# Nanobody variants against a Pseudomonadaceae Hpt domain-containing protein

Target, an Hpt domain-containing protein: MPDLPMDLDPVVQSTLRELMQDDYPLLLDTFIQDGKKRLATLASSLERQHWDTFRQAAHSFKGSCGNMGAEALQYACERAEQAGLHGDAEVASQCYLEMRELFQRVQLRLER

Starting nanobody, numbered sequentially along its chain: QLQLVESGGGLVQPGGSLRLSCEASGFISSDLLSGWYRQAPGKQRELVAFITDIGGTNYADSVKGRFTISRDNAKNTVYLQMNSLRPEDTAIYYCAKIRFTNRRGIPGVTRYWGKGTPVTVSS

Predicted complex (target, then binder):
Amino acid sequence: MPDLPMDLDPVVQSTLRELMQDDYPLLLDTFIQDGKKRLATLASSLERQHWDTFRQAAHSFKGSCGNMGAEALQYACERAEQAGLHGDAEVASQCYLEMRELFQRVQLRLER
Amino acid sequence: QLQLVESGGGLVQPGGSLRLSCEASGFISSDLLSGWYRQAPGKQRELVAFITDIGGTNYADSVKGRFTISRDNAKNTVYLQMNSLRPEDTAIYYCAKIRFTNRRGIPGVTRYWGKGTPVTVSS
Repeated sequence: MPDLPMDLDPVVQSTLRELMQDDYPLLLDTFIQDGKKRLATLASSLERQHWDTFRQAAHSFKGSCGNMGAEALQYACERAEQAGLHGDAEVASQCYLEMRELFQRVQLRLER
Repeated sequence: QLQLVESGGGLVQPGGSLRLSCEASGFISSDLLSGWYRQAPGKQRELVAFITDIGGTNYADSVKGRFTISRDNAKNTVYLQMNSLRPEDTAIYYCAKIRFTNRRGIPGVTRYWGKGTPVTVSS
């Protein structure tokens, strides 16, 4: 059976809701607001080819996506981190666009 | 182990200001949410404000516009500036940090609490 990465792992999310209780909306809002900031940093660092900044933003986003169960986005962040490590502008640009789309899908699932 | 020490509480008149500090010592990992809860006599502990390691902030509706959370990473310290204090802000204020883990698909949440610092707003 192919193991497709999930946009958002529902078991991880139901577990986080149980553990966070009244703080769960704080967790969601924090992830969304920080994700928007990270995407903005990725876009600006990509434009300026500031590869250390791009790599660090991708690395940080990868960690928070992993904690939230955003598996597909986490993989895209890993690829972006590697592209930043190697200064590969074409791959980095492709990864950024993919992360933006995947983040939007995650946002929609968290809002339902 | 992570230790949190609050300071800056006290007695203040309505309309006054206080600045709370929370100094962390021990191991501090990424992906911590840092912030403040409060508990008034006879009430449940409630969220006041949080700040992320990249500076995103969140506030309870009852304190928006009056309280400001900030951090100084060099000092491992989180601050809560409380302005325009009201009697209903009277509570014990607790510094909190929330650490998230996900080990092999199993999420975990650990909350770290300070001992609390009392704030009394009374004329």

All structures and outcomes here come from computed predictions, not from measurements of binding.

## Phe100→Leu and Arg111→Tyr

With Phe100→Leu and Arg111→Tyr in CDR3, the variant was predicted to bind much more tightly than the starting nanobody. Leu100 kept the phenylalanine's contacts with target Met20, Leu27 and Asn67, and its backbone gained a hydrogen bond to Asn67. Arg111 had formed a salt bridge with target Asp23 and hydrogen bonds to the backbone of Leu19 and Met20; Tyr111 instead hydrogen-bonded to Asp23. Neither change could be credited alone. Both were carried forward in the parent, the best design so far.

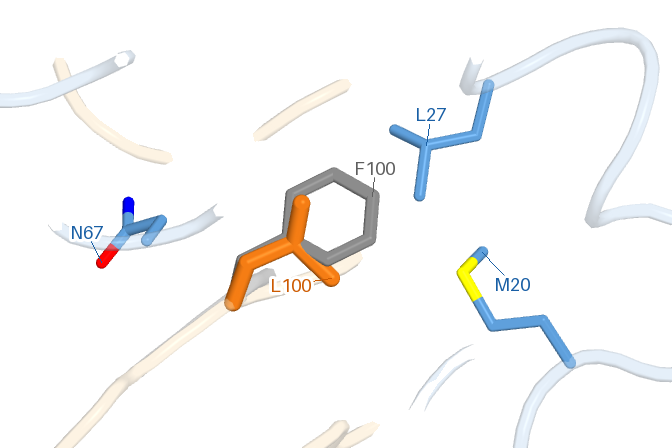
Phe100→Leu, with the old side chain in gray, the new one in orange, and target Met20, Leu27 and Asn67 in blue. The close-ups each come from a single predicted structure, whose polar contacts are dashed; the description keeps to bonds found in a majority of the models.

## Asp53→Ser and Pro107→Phe

Combining Asp53→Ser in CDR2 with Pro107→Phe in CDR3 put the variant far behind in the prediction. In the parent, Asp53 formed a salt bridge with target Arg38, despite lying near the like-charged Asp34, and Pro107 rested on target Val12, Thr15 and Leu16. The variant could not be placed reliably, so lost charge pairing and excess bulk were only possible explanations.

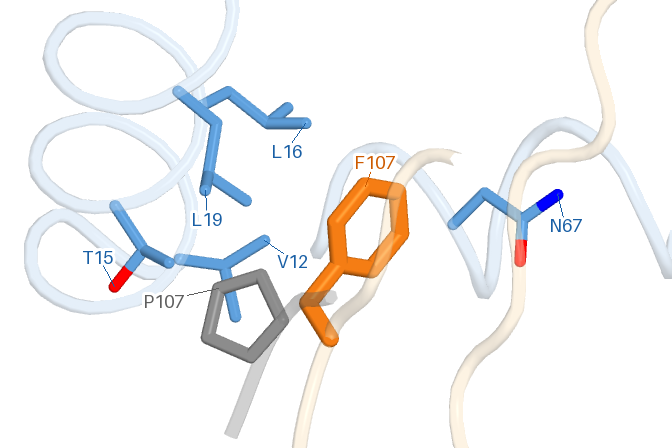
Pro107→Phe beside target Val12, Thr15, Leu16 and Leu19.

## Thr52→Tyr

The CDR2 change Thr52→Tyr was predicted to weaken binding greatly. Threonine had sat against target Thr30 and Asp34, hydrogen-bonding to the latter. Tyrosine bonded to target Asp29 instead and lay along Asp29, Thr30 and Gln33, while binder Ile54 exchanged target Arg38 for Lys37. The long ring probably carried its hydroxyl too far to serve Asp34.

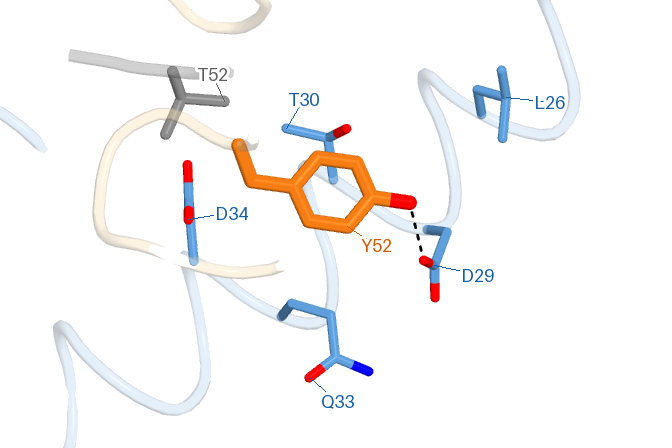
Thr52→Tyr with target Asp29, Thr30, Gln33 and Asp34.

## Val109→Ile

Val109→Ile, in CDR3, came out behind the parent in the prediction. Both side chains touched target Leu19 and Met20, so the contacts did not explain the loss. This hydrophobic patch may have had little room for an extra carbon.

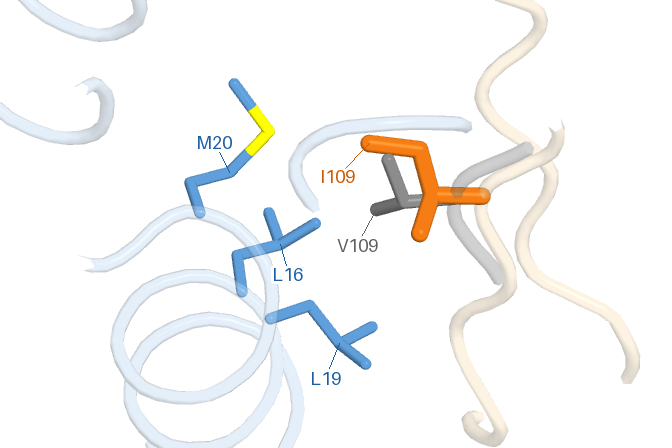
Val109→Ile next to target Leu16, Leu19 and Met20.

## Ile54→Ser

The variant carrying Ile54→Ser in CDR2 was predicted to bind more weakly. Isoleucine had leaned against target Asp34 and Arg38. Serine offered a hydrogen bond to Asp34, but the packing disappeared, as did the salt bridge from binder Asp53 to target Arg38. Even charged residues have carbon stems to pack against, and covering them seemed worth more here than the new bond.

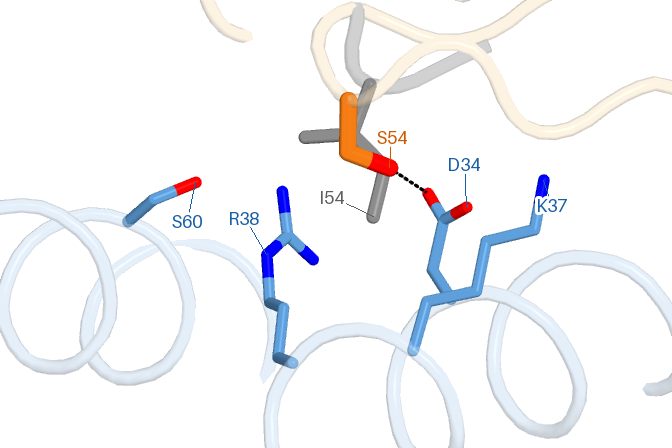
Ile54→Ser near target Asp34, Lys37 and Arg38.

## Gly56→Arg and Pro107→Ile

Together, Gly56→Arg in CDR2 and Pro107→Ile in CDR3 left predicted binding about level. Where glycine had only grazed the target, Arg56 met Gln33 and Lys37 and formed a salt bridge with Asp34. Ile107 kept the proline's partners and added target Leu19. Elsewhere, binder Leu32 and Leu33 gained contacts, but framework Tyr37 and Leu47 lost their hold on target Asp23 and Leu26, respectively. Gains and losses may have cancelled, and the parent was retained.

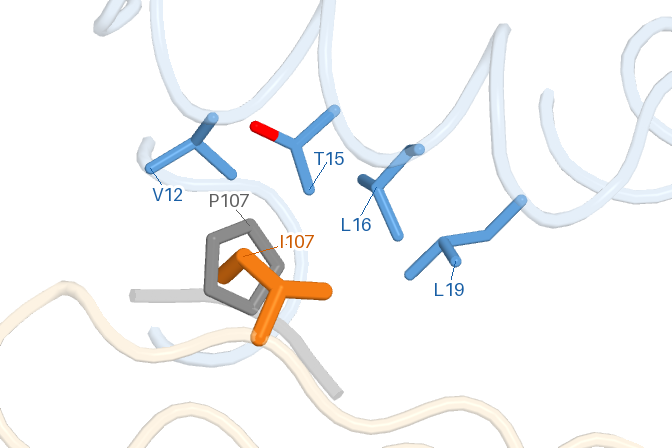
Pro107→Ile among target Val12, Thr15, Leu16 and Leu19.

## Thr52→Met

Thr52→Met fell far behind in the prediction. No dependable model of the complex emerged, leaving the new contacts unknown. Methionine is longer than threonine and lacks the hydroxyl that had bonded to target Asp34, and either difference could have mattered.

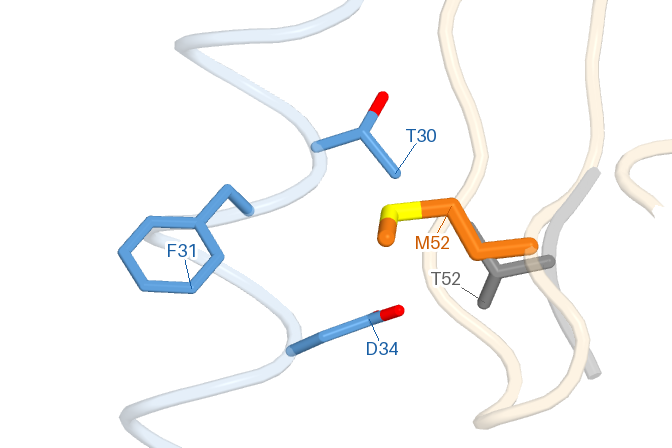
Thr52→Met laid onto the parent's pose, with target Thr30, Phe31 and Asp34.

## Gly56→Ala

Weaker binding was predicted for Gly56→Ala. The added methyl group reached target Gln33, whereas glycine had merely brushed Asp34 and Lys37. Binder Ile54 and Ile98 also picked up target Lys37 and Met20, respectively. These gains did not account for the result, a reminder that added contact need not improve a design.

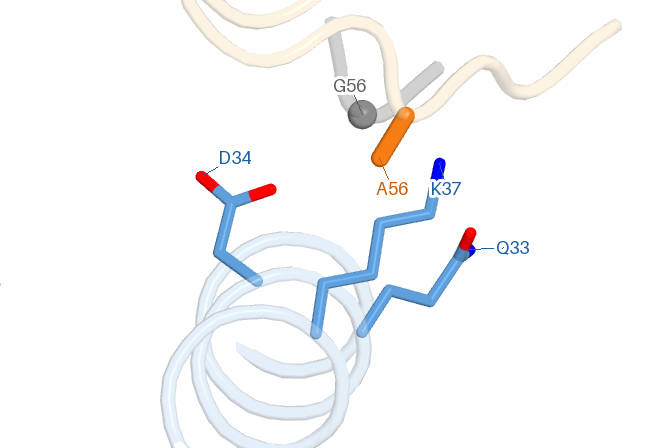
Gly56→Ala beside target Gln33, Asp34 and Lys37.

## Gly105→Pro and Pro107→Ser

The CDR3 pair Gly105→Pro and Pro107→Ser gave a variant predicted to bind far more weakly. Gly105 had hardly reached target Val12, while Pro107 had covered Val12, Thr15 and Leu16. The variant's position on the target was uncertain. Because proline restricts the backbone, relocating it may have reshaped the loop, and polar serine may also have suited this largely nonpolar patch poorly.

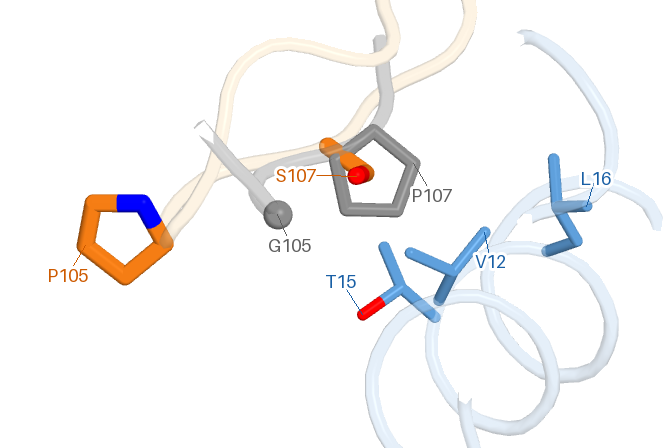
Gly105→Pro and Pro107→Ser with target Val12, Thr15 and Leu16.

## Asp53→Asn and Gly108→Met

Asp53→Asn in CDR2, made with Gly108→Met in CDR3, came out far behind in the prediction. Asparagine removed the charge that had paired with target Arg38, and methionine added bulk where glycine had skimmed target Leu19. Without a trustworthy structure or separate variants, the blame could not be assigned.

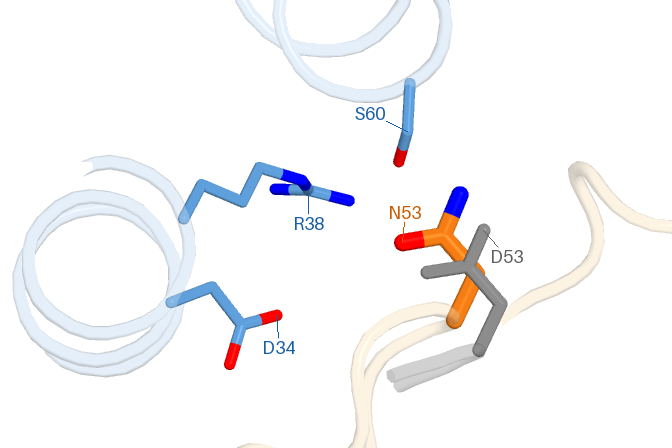
Asp53→Asn superimposed on the parent's pose, near target Asp34 and Arg38.

## Asn58→Tyr and Val109→Leu

Predicted binding dropped sharply with Asn58→Tyr in CDR2 and Val109→Leu in CDR3. Asn58 had touched target Leu26 and hydrogen-bonded to Asp29 and Thr30, while Val109 had rested on target Leu19 and Met20. Both replacements were larger and might have crowded the helical surface, but no reliable arrangement was found to show this.

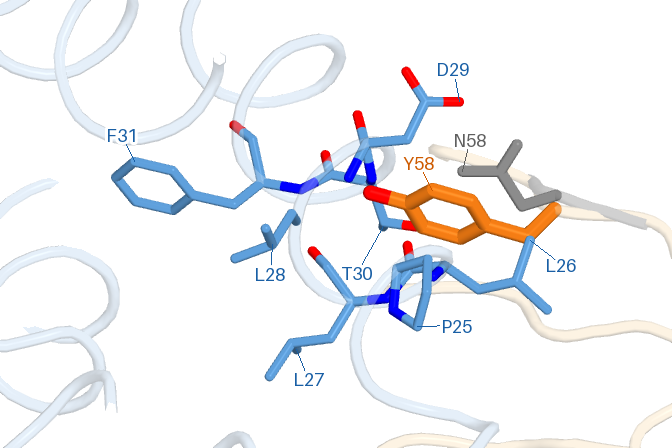
Asn58→Tyr laid onto the parent's pose, with target Leu26, Asp29, Thr30 and their neighbors.

## Thr52→Ser

Thr52→Ser came out ahead in the prediction and became the new parent. Serine preserved the hydrogen bond to target Asp34 while giving up threonine's packing against Thr30 and Asp34. Binder Ile98 regained target Met20, and binder Asn58 lost its bond to target Asp29. Given the tyrosine and methionine results, the useful feature appeared to be a hydroxyl on a short side chain.

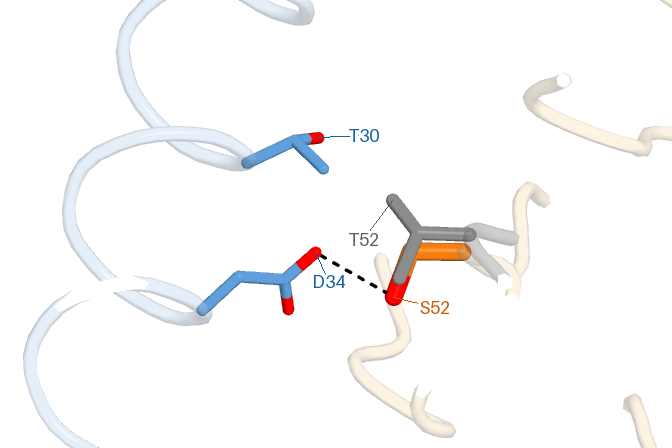
Thr52→Ser next to target Thr30 and Asp34.

## Ser52→Asp

With Ser52→Asp, the nanobody was predicted to bind much more weakly. Aspartate touched target Thr30 and Asp34, but it replaced a hydrogen-bond donor with a negative charge close to Asp34. Repulsion between the carboxylates was the likely cause, and a restored bond from binder Asn58 to target Asp29 did not compensate.

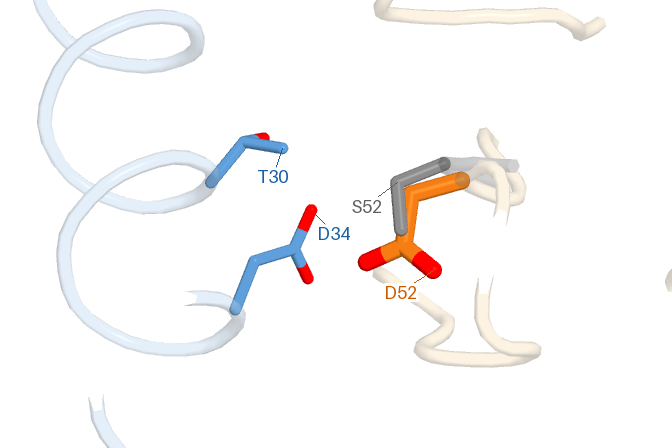
Ser52→Asp next to target Thr30 and Asp34.

## Asn58→Gln and Pro107→Val

The prediction was essentially unchanged by Asn58→Gln and Pro107→Val. Gln58 spread across target Leu26, Asp29 and Thr30, trading a hydrogen bond to Thr30 for one to the backbone of Asp29. Val107 met the same target residues as proline, suggesting that another compact nonpolar side chain could serve there. Neither change was kept.

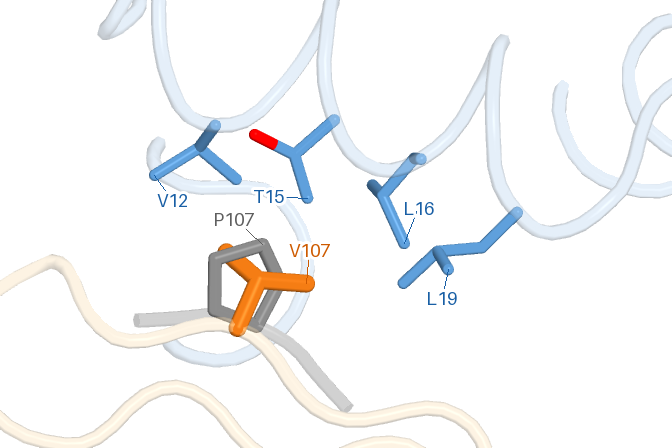
Pro107→Val among target Val12, Thr15, Leu16 and Leu19.

## Asn58→Ser

The Asn58→Ser variant was predicted to bind more tightly and replaced the parent. Serine retained the contact with target Leu26 and the hydrogen bond to Thr30, and added a bond to the Leu26 backbone. Binder Leu47 and Phe50 gained target Asp23 and Leu27, respectively, and the backbone of binder Gly56 bonded to target Asp34, although Ile98 lost target Met20. The shorter side chain may have let this face settle closer to the helix.

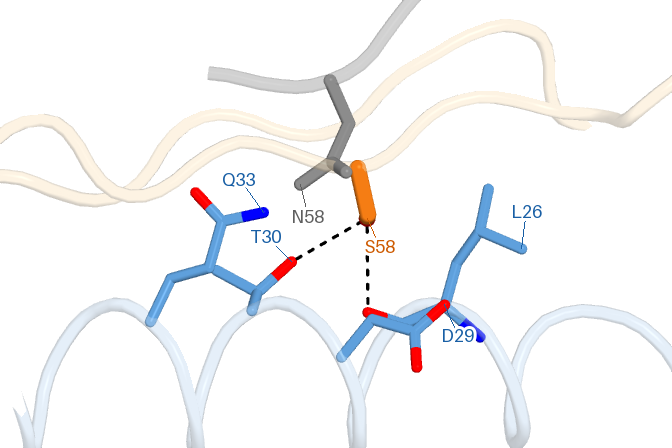
Asn58→Ser with target Leu26, Asp29, Thr30 and Gln33.

## Gly56→Ala and Thr57→Ala

Pairing Gly56→Ala with Thr57→Ala in CDR2 moved the design ahead in the prediction, and both were carried forward. The old residues had made backbone hydrogen bonds to target Asp34 and Gln33, respectively. Now Ala56 nestled against target Gln33, Asp34 and Lys37, while Ala57 scarcely reached Gln33. Binder Phe50 and Ser52 gained packing, and Ser58 bonded to target Asp29 in place of the Leu26 backbone.

Gly56→Ala alone had fallen behind on an earlier parent. The difference could have come from Ala57, from the serines since installed at 52 and 58, or from their combination.

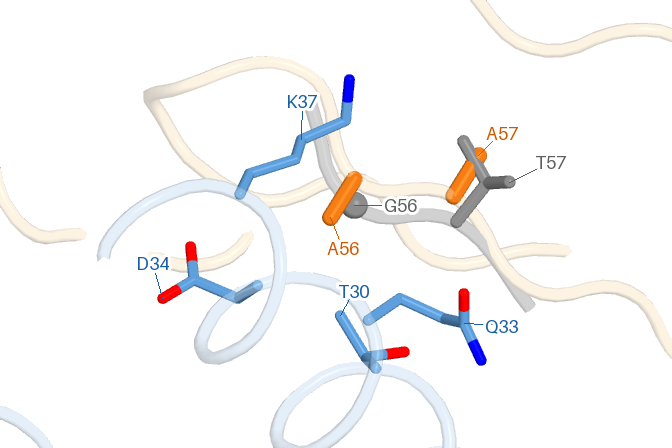
Gly56→Ala and Thr57→Ala beside target Thr30, Gln33, Asp34 and Lys37.

## Ala57→His and Val109→Trp

Much weaker binding was predicted when Ala57→His was combined with Val109→Trp. Ala57 had lain at the fringe of the interface, and Val109 directly against target Leu19 and Met20. The variant yielded no credible binding geometry. Crowding by tryptophan would fit the other results at 109, though histidine could also have contributed.

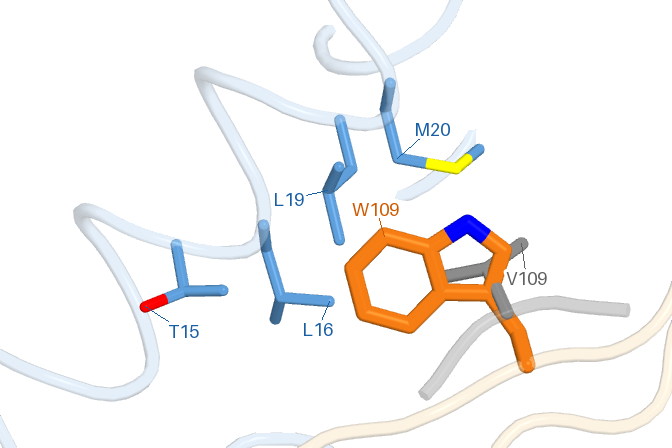
Val109→Trp near target Thr15, Leu16, Leu19 and Met20.

## Ser58→Val and Tyr59→Met

The CDR2 changes Ser58→Val and Tyr59→Met left the variant behind the parent in the prediction. Valine still touched target Leu26, Asp29 and Thr30 but could not reproduce serine's hydrogen bonds to Asp29 and Thr30. Binder position 59 had only glancing contact with target Leu26 either way, making the loss of serine's hydroxyl the more plausible, though unproven, cause.

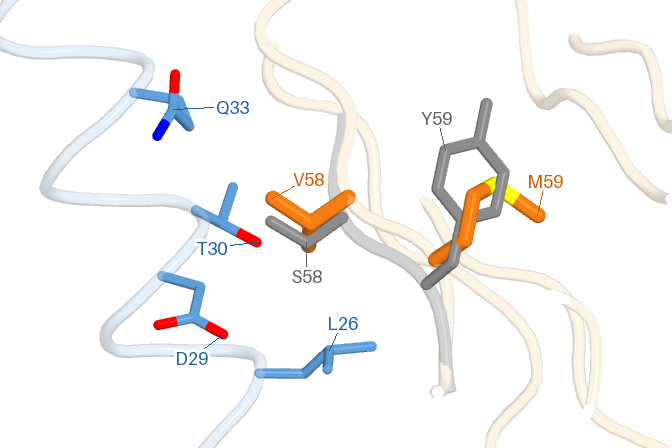
Ser58→Val and Tyr59→Met with target Leu26, Asp29, Thr30 and Gln33.

## Asp31→Val

Asp31→Val, in CDR1, came out about even with the parent in the prediction and was not kept. Neither side chain held a consistent contact with the target, which probably explained the indifference, although nearby binder Leu33 gained contact with target Thr30.

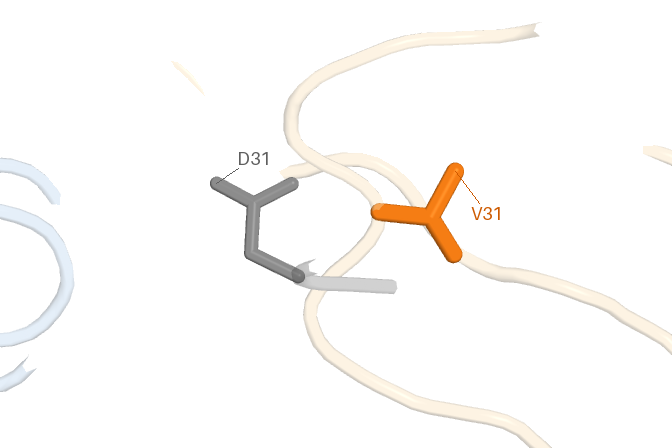
Asp31→Val, with no target residue close enough to be drawn.

## The resulting design and what the target favors

The best design combined Thr52→Ser, Gly56→Ala, Thr57→Ala, Asn58→Ser, Phe100→Leu and Arg111→Tyr. It was predicted to bind far more tightly than the starting nanobody, with a confidently modelled interface.

Final sequence: QLQLVESGGGLVQPGGSLRLSCEASGFISSDLLSGWYRQAPGKQRELVAFISDIGAASYADSVKGRFTISRDNAKNTVYLQMNSLRPEDTAIYYCAKIRLTNRRGIPGVTYYWGKGTPVTVSS

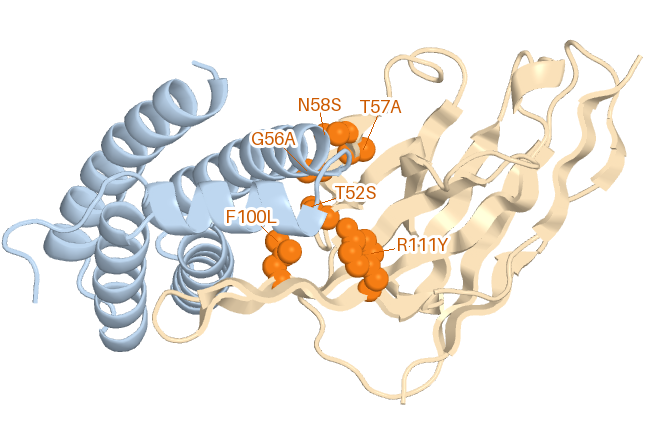
The whole final complex, with the target in pale blue, the binder in pale orange and side chains that differ from the start as orange spheres.

Along the target's helical stretch from Leu26 to Arg38, the predictions favored small hydroxyl-bearing side chains at binder positions 52 and 58. Ser52 bonded to target Asp34, and Ser58 to target Asp29 and Thr30. Binder Phe50 and Ile54 supplied nonpolar packing, and Asp53 paired with target Arg38. Alanines at 56 and 57 were favored as a pair, with both serines already present.

In CDR3, the predictions favored modestly sized nonpolar residues: Pro107 against target Val12, Thr15 and Leu16, Val109 against Leu19 and Met20, and Leu100 against Leu27 and Asn67. Valine and isoleucine appeared tolerable at 107, though each was tested alongside another change. Hydrogen bonds completed the interface, from binder Tyr37 and Tyr111 to target Asp23 and from binder Asn102 to the backbone of target Gly66.

The predictions disfavored bulk or negative charge at binder position 52, serine at 54, and every variant that enlarged Val109. Variants that removed the charge at 53, put valine or tyrosine at 58, or put phenylalanine or serine at 107 also fell behind, but each carried a second change, so those cautions were less certain.